A site made of small helical side chains, flanked by arginines on one side and by aromatic and aliphatic groups on the other, asks a binder to combine close nonpolar packing with polar pairing. Here that surface belongs to the abasic site processing protein of Intestinibaculum porci, and the binder is a 64-residue minibinder. All structures and binding effects described are computed, and none has been measured.

Target sequence: MCGSYLLDRAILASLQKYAKEELTGETRDIKPSDWAPVILYHDTFCVQKMQWGFLGKSGLLINARAETALEKVTFKESLQKRRCLIPTRQFYEWDHDHQKISFRYQNGYLMYLAGFYDRQGHYIIITTKANQSVAPYHDRMPLILEPKELKMWFDDRYVEDLLKKKPPLVKAHKAYEQLCLFGEEDK

Starting design: MYDYEDFDLEEILMILSVSLLLGAPPDDELLDFLTKLAEKYKNNKTFKKAYKKYKKRYEKYKKQ

At the start, the binder's first helix lies across target A10 and S14, reaching target R9 and R89 at one end and target Y18, F45 and Y112 at the other. Loops on either side extend the interface. Each candidate is made from and compared with the working design, the best so far. Residues belong to the binder unless labelled as the target's.

## Candidate 1

With A24L, in the loop after the first helix, predicted affinity falls. A24 rests against target Y18 and hydrogen-bonds to it through the backbone. The leucine variant cannot be placed reliably, so its contacts offer no explanation, and the edit is dropped.

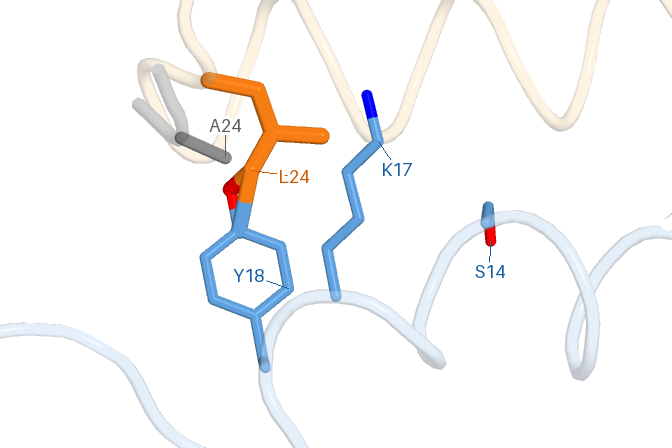
A24L near target K17 and Y18, with the old side chain in gray, the new one in orange and target residues in blue. In every panel, a dashed line is a polar contact in that particular model; a bond that most other predictions lack is treated as absent in the text.

## Candidate 2

Y2F, M14S and S17R together give a better predicted binder. In the N-terminal loop, Y2 contacts target R9, A13 and T24 and hydrogen-bonds to the target G25 backbone, whereas F2, lacking the hydroxyl, lies against target L12, A13 and Q16. In the helix, S14 exchanges methionine's broad packing for a hydrogen bond to target R89, and R17 newly reaches target Y109. E10 loses its salt bridges to target R89 and R104. No edit can be credited alone, and all are kept.

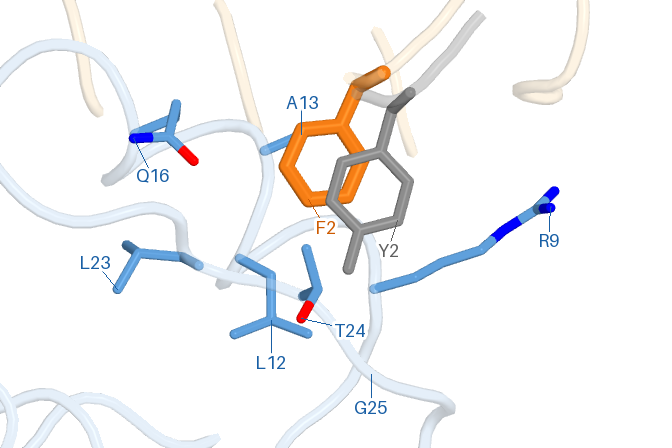
Y2F among target R9, L12, A13, Q16, T24 and G25.

## Candidate 3

S14T is predicted to be helpful and enters the working design. Threonine preserves the hydrogen bond to target R89 and adds packing against target A10 and L110. Its extra methyl group plausibly recovers some of the nonpolar contact that methionine supplied.

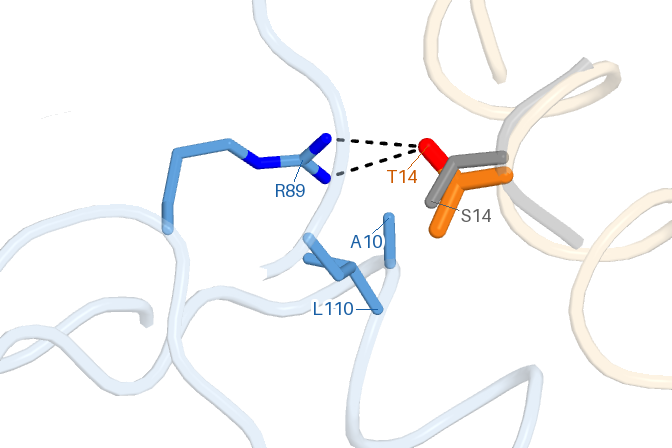
S14T beside target A10, R89 and L110.

## Candidate 4

The helix edits L9I, R17Q and S19N lower predicted affinity and are discarded. Q17 still touches target Y109 but lacks the hydrogen bond that R17 makes to it in the working design, one possible cause. Position 9 stays out of the interface, N19 only grazes target K17 and Y18, and A24 gains contact with target K17.

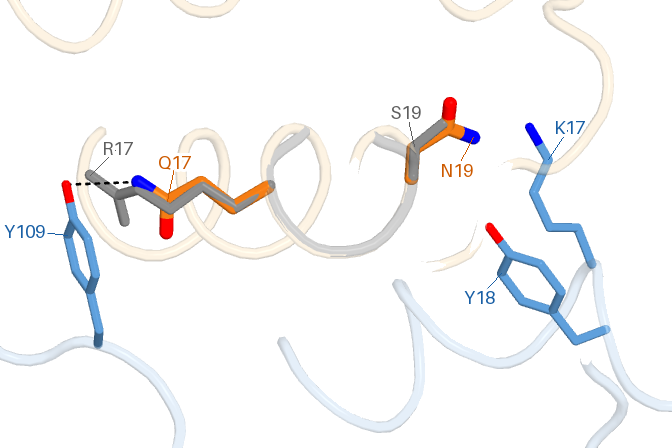
R17Q and S19N with target K17, Y18 and Y109.

## Candidate 5

A candidate carrying F2N and E11D is predicted to bind more weakly. N2 gives up the ring's contacts with target L12, A13 and Q16. D11, a methylene shorter than glutamate, still touches target A10 but loses the salt bridge to target R9, and the backbone hydrogen bond between D6 and that arginine also disappears. Either edit could be responsible, and neither is kept.

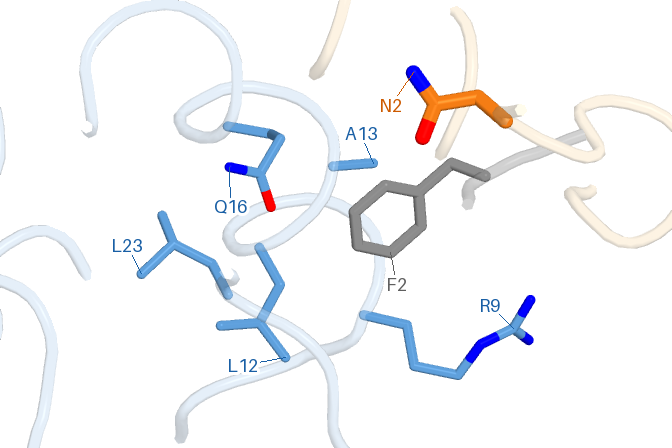
F2N near target L12, A13 and Q16.

## Candidate 6

Predicted affinity falls sharply with V18I, so valine stays. Both side chains meet target S14 from the helix, and isoleucine also reaches target L110, but nearby I15 loses its packing on target A13 and S14. The added bulk may keep the helices from seating closely.

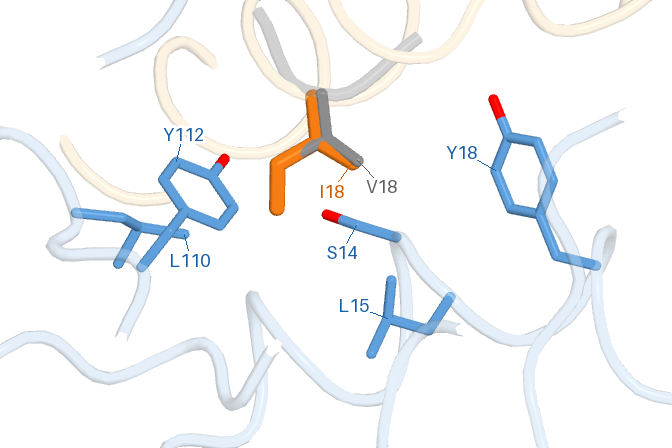
V18I among target S14, L15, Y18, L110 and Y112.

## Candidate 7

L21F yields a poorer predicted binder and is set aside. Near the end of the helix, L21 sits against target Y112, P147 and L150. The ring adds target F45 and L85 but leaves target P147, suggesting that fit matters more in this hydrophobic patch than size.

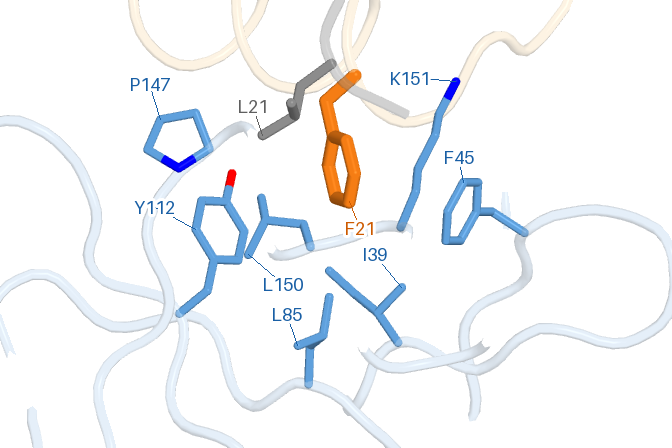
L21F with target F45, L85, Y112, P147 and L150.

## Candidate 8

When L21T accompanies A24L, predicted affinity rises, and both are carried forward. T21 retains target Y112 and P147 while releasing target L150. L24 covers target Y18 and F45 as L22 leaves that tyrosine, and the backbone hydrogen bond to it passes from position 24 to P25. In the second helix, E29 gains a salt bridge to target K17. Because A24L alone was predicted to be harmful, the smaller residue at 21 may let the loop resettle, although the working design has also changed elsewhere since then.

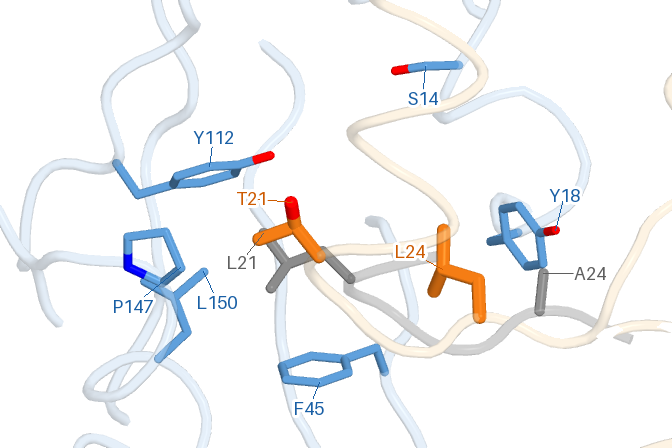
L21T and A24L beside target Y18, F45, Y112, P147 and L150.

## Candidate 9

I15T is predicted to be very harmful and is rejected. Isoleucine spans target A13 and S14, while the smaller, more polar threonine reaches only the serine. New contacts from F7 to target A10 and from E10 to target R89 apparently cannot replace this nonpolar cover.

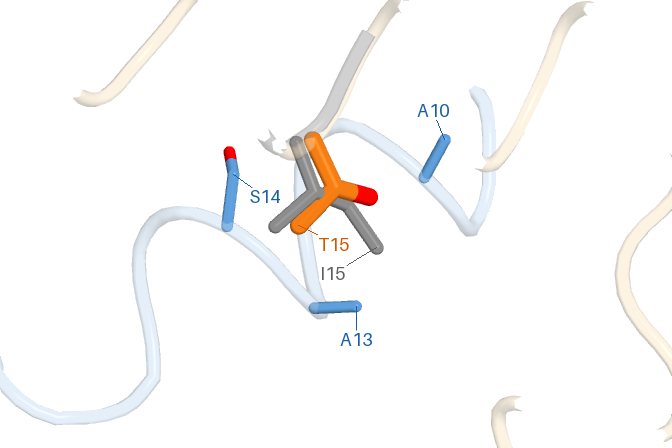
I15T facing target A10, A13 and S14.

## Candidate 10

T14S with N43D leaves predicted affinity about the same, and the working design stands. Serine keeps the hydrogen bond to target R89 but sheds the packing on target A10 and L110, while E11 packs less on target R9. Contacts gained by I15 with target A10 and by L22 with target Y112 may compensate. Loop position 43 makes no lasting contact in either form.

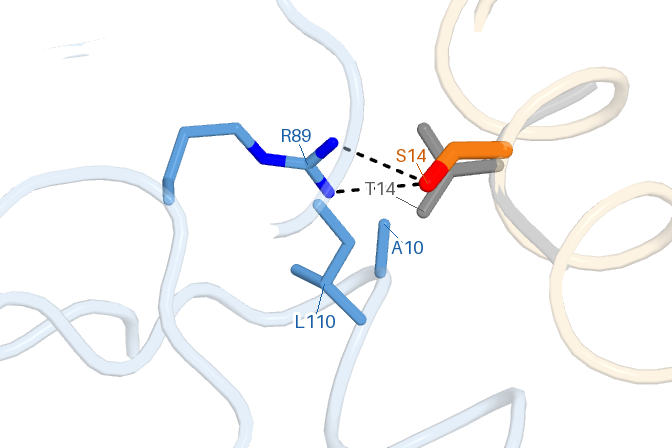
T14S near target A10, R89 and L110.

## Candidate 11

Combining F2W, E11W and V18I gives a much poorer predicted binder, and none of them is retained. No dependable bound structure emerges. E11W removes the charge that pairs with target R9, and V18I was already unfavorable alone, but the contributions cannot be separated.

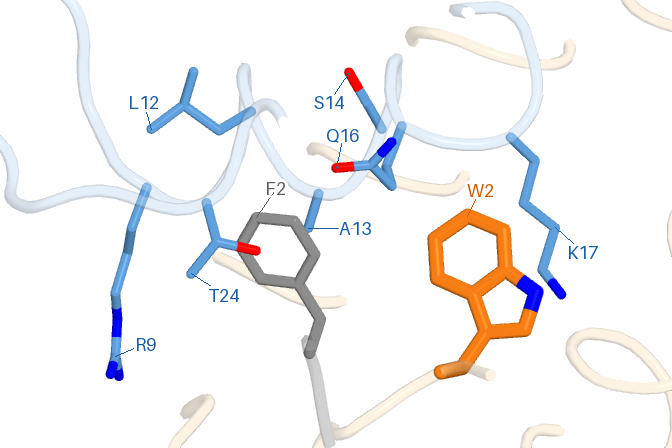
F2W laid onto the earlier design's pose, near target L12, A13 and Q16.

## Candidate 12

With E5K, T14S and L20D, the candidate is predicted to bind more tightly and becomes the working design. S14 again holds target R89 without threonine's packing, and L22 again gains target Y112. Neither loop position 5 nor helix position 20 engages the target steadily, before or after, so the contacts do not explain the gain. Longer-range charge effects are one possibility.

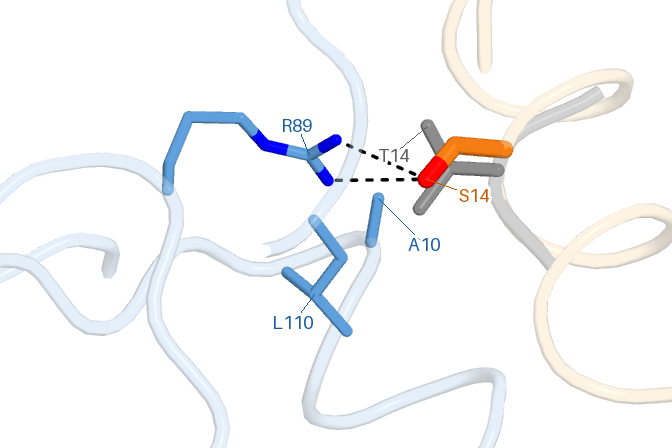
T14S alongside target A10, R89 and L110.

## Candidate 13

Predicted affinity is lower after T21I, L24Y and P25L, which are not adopted. I21 keeps target P147 but, like L22, loses target Y112. Y24 leaves target Y18, which now meets L22 and L25 and takes its backbone hydrogen bond from G23. L25 also touches target K17, whose salt bridge with E29 is lost. Together, the larger residues appear to rearrange the helix end and loop.

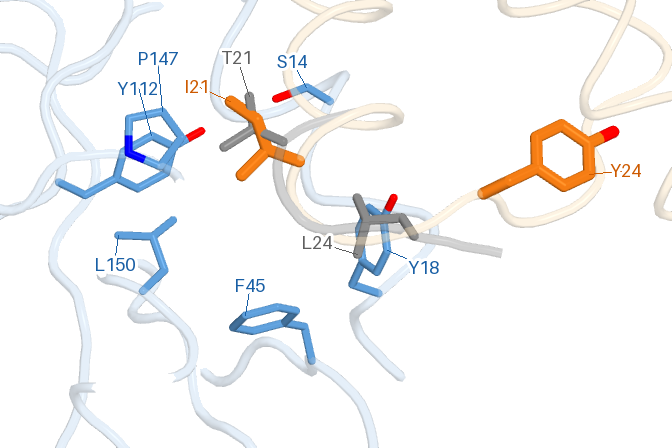
T21I and L24Y among target Y18, F45, Y112 and P147.

## Candidate 14

E11F makes predicted affinity fall steeply, and glutamate is retained. E11 lies against target R9 and A10 and forms a salt bridge with the arginine. The variant's placement is uncertain, but the outcome fits a need for an acid of sufficient reach, as do the candidates containing D11 and W11.

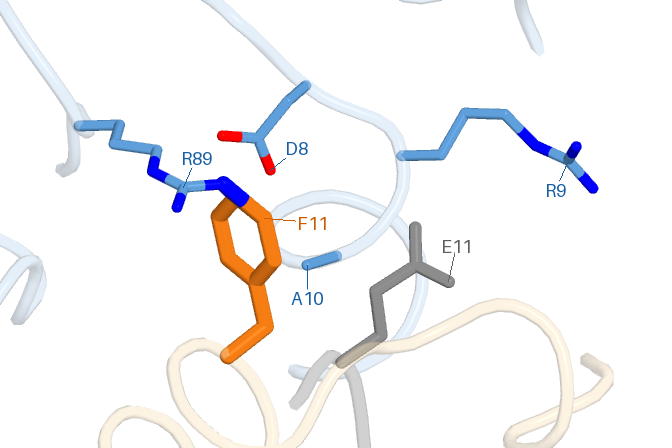
E11F beside target D8, R9, A10 and R89.

## Candidate 15

M1F is predicted to be harmless, with no clear gain, and is not carried forward. The terminal residue trades packing on target Q16 for a backbone hydrogen bond to target E22, and I15 picks up target A10. This position seems to depend little on which of these side chains it bears.

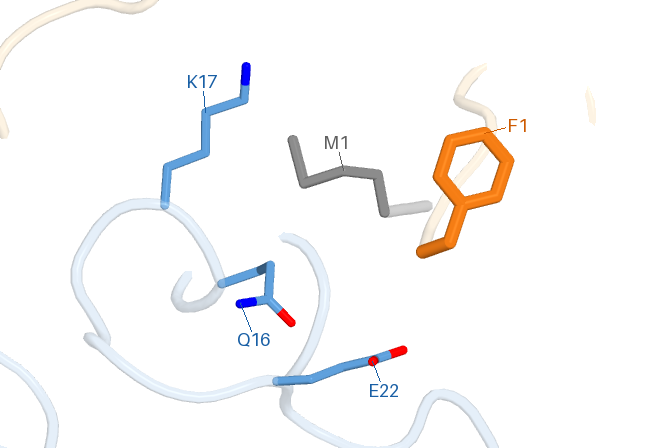
M1F near target Q16, K17 and E22.

## Candidate 16

The I15A candidate is predicted to bind far more weakly and is discarded. Alanine loses target A13 and only brushes target S14. Since it adds no polar group, this result and that of I15T point to lost nonpolar bulk as the shared cause.

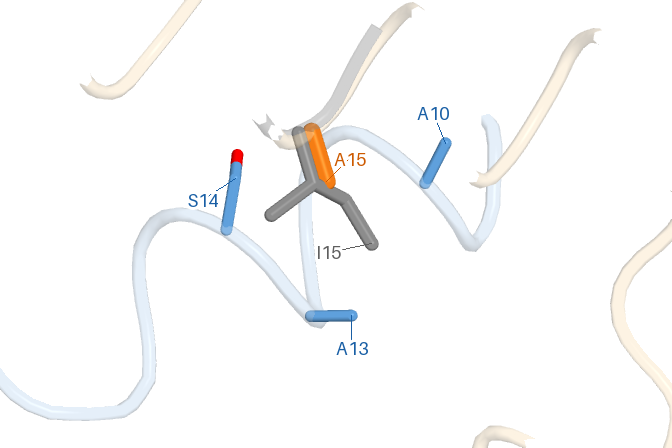
I15A opposite target A10, A13 and S14.

## Candidate 17

With F7H, predicted affinity is much lower, so phenylalanine remains. From the N-terminal loop, F7 lies over target R9 and A13, whereas histidine touches only the arginine. The smaller, more polar ring probably covers the alanine's methyl group poorly.

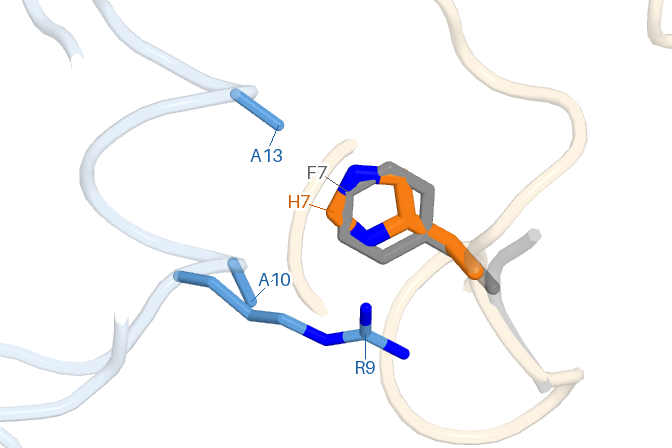
F7H with target R9, A10 and A13.

## Candidate 18

L22A and D27Y together are predicted to be strongly harmful and are dropped. In the working design, L22 at the helix end contacts target F45 and Y112, and loop residue D27 forms a salt bridge with target K17. The edits remove both bulk and charge, and without a reliable model of the complex neither loss can be singled out.

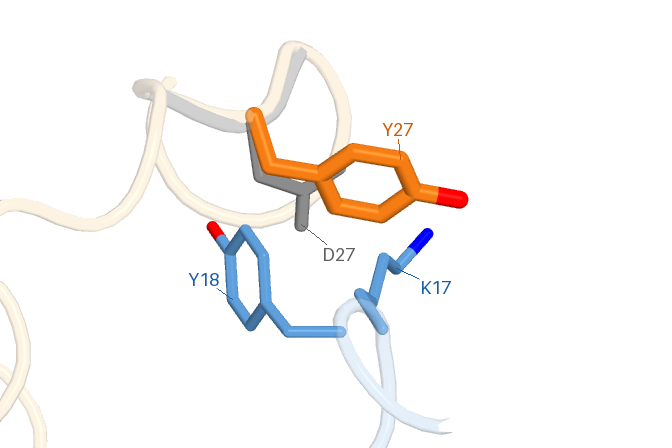
D27Y laid onto the earlier design's pose, beside target K17 and Y18.

## Final design and the target's preferences

The best design overall is candidate 12, a far better predicted binder than the start, with a confidently modelled interface. It carries Y2F, E5K, M14S, S17R, L20D, L21T and A24L.

Final sequence: MFDYKDFDLEEILSILRVSDTLGLPPDDELLDFLTKLAEKYKNNKTFKKAYKKYKKRYEKYKKQ

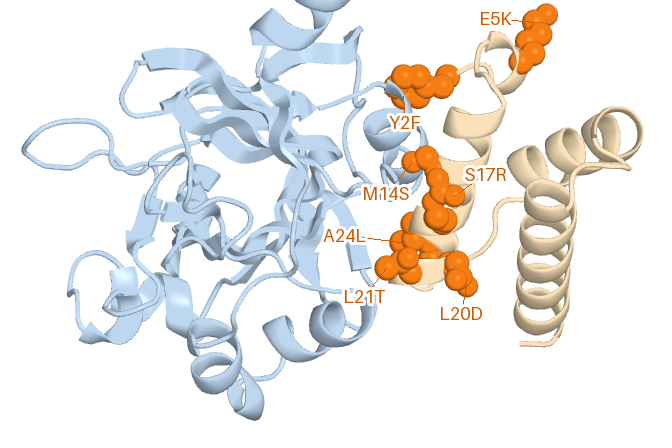
The whole final complex, with the target in pale blue, the binder in pale orange and side chains that differ from the start as orange spheres.

The predictions favor closely fitted nonpolar cover over target A13 and S14, supplied by F7, I15 and V18, with F2 alongside. Smaller or more polar residues at 7 and 15 are strongly disfavored, as is isoleucine at 18. Around this core they favor glutamate at 11 for target R9, serine or threonine at 14 for target R89, and, less certainly, arginine at 17 for target Y109.

At the aromatic end, the favored arrangement has compact T21 on target Y112 and P147, L22 on target F45 and Y112, L24 and P25 on target Y18, and acids at 27 and 29 for target K17, although this evidence comes mostly from combined edits. The predictions argue against phenylalanine at 21, against enlarging positions 21, 24 and 25 together, and against replacing the salt-bridging acids at 11 and 27 with aromatic rings.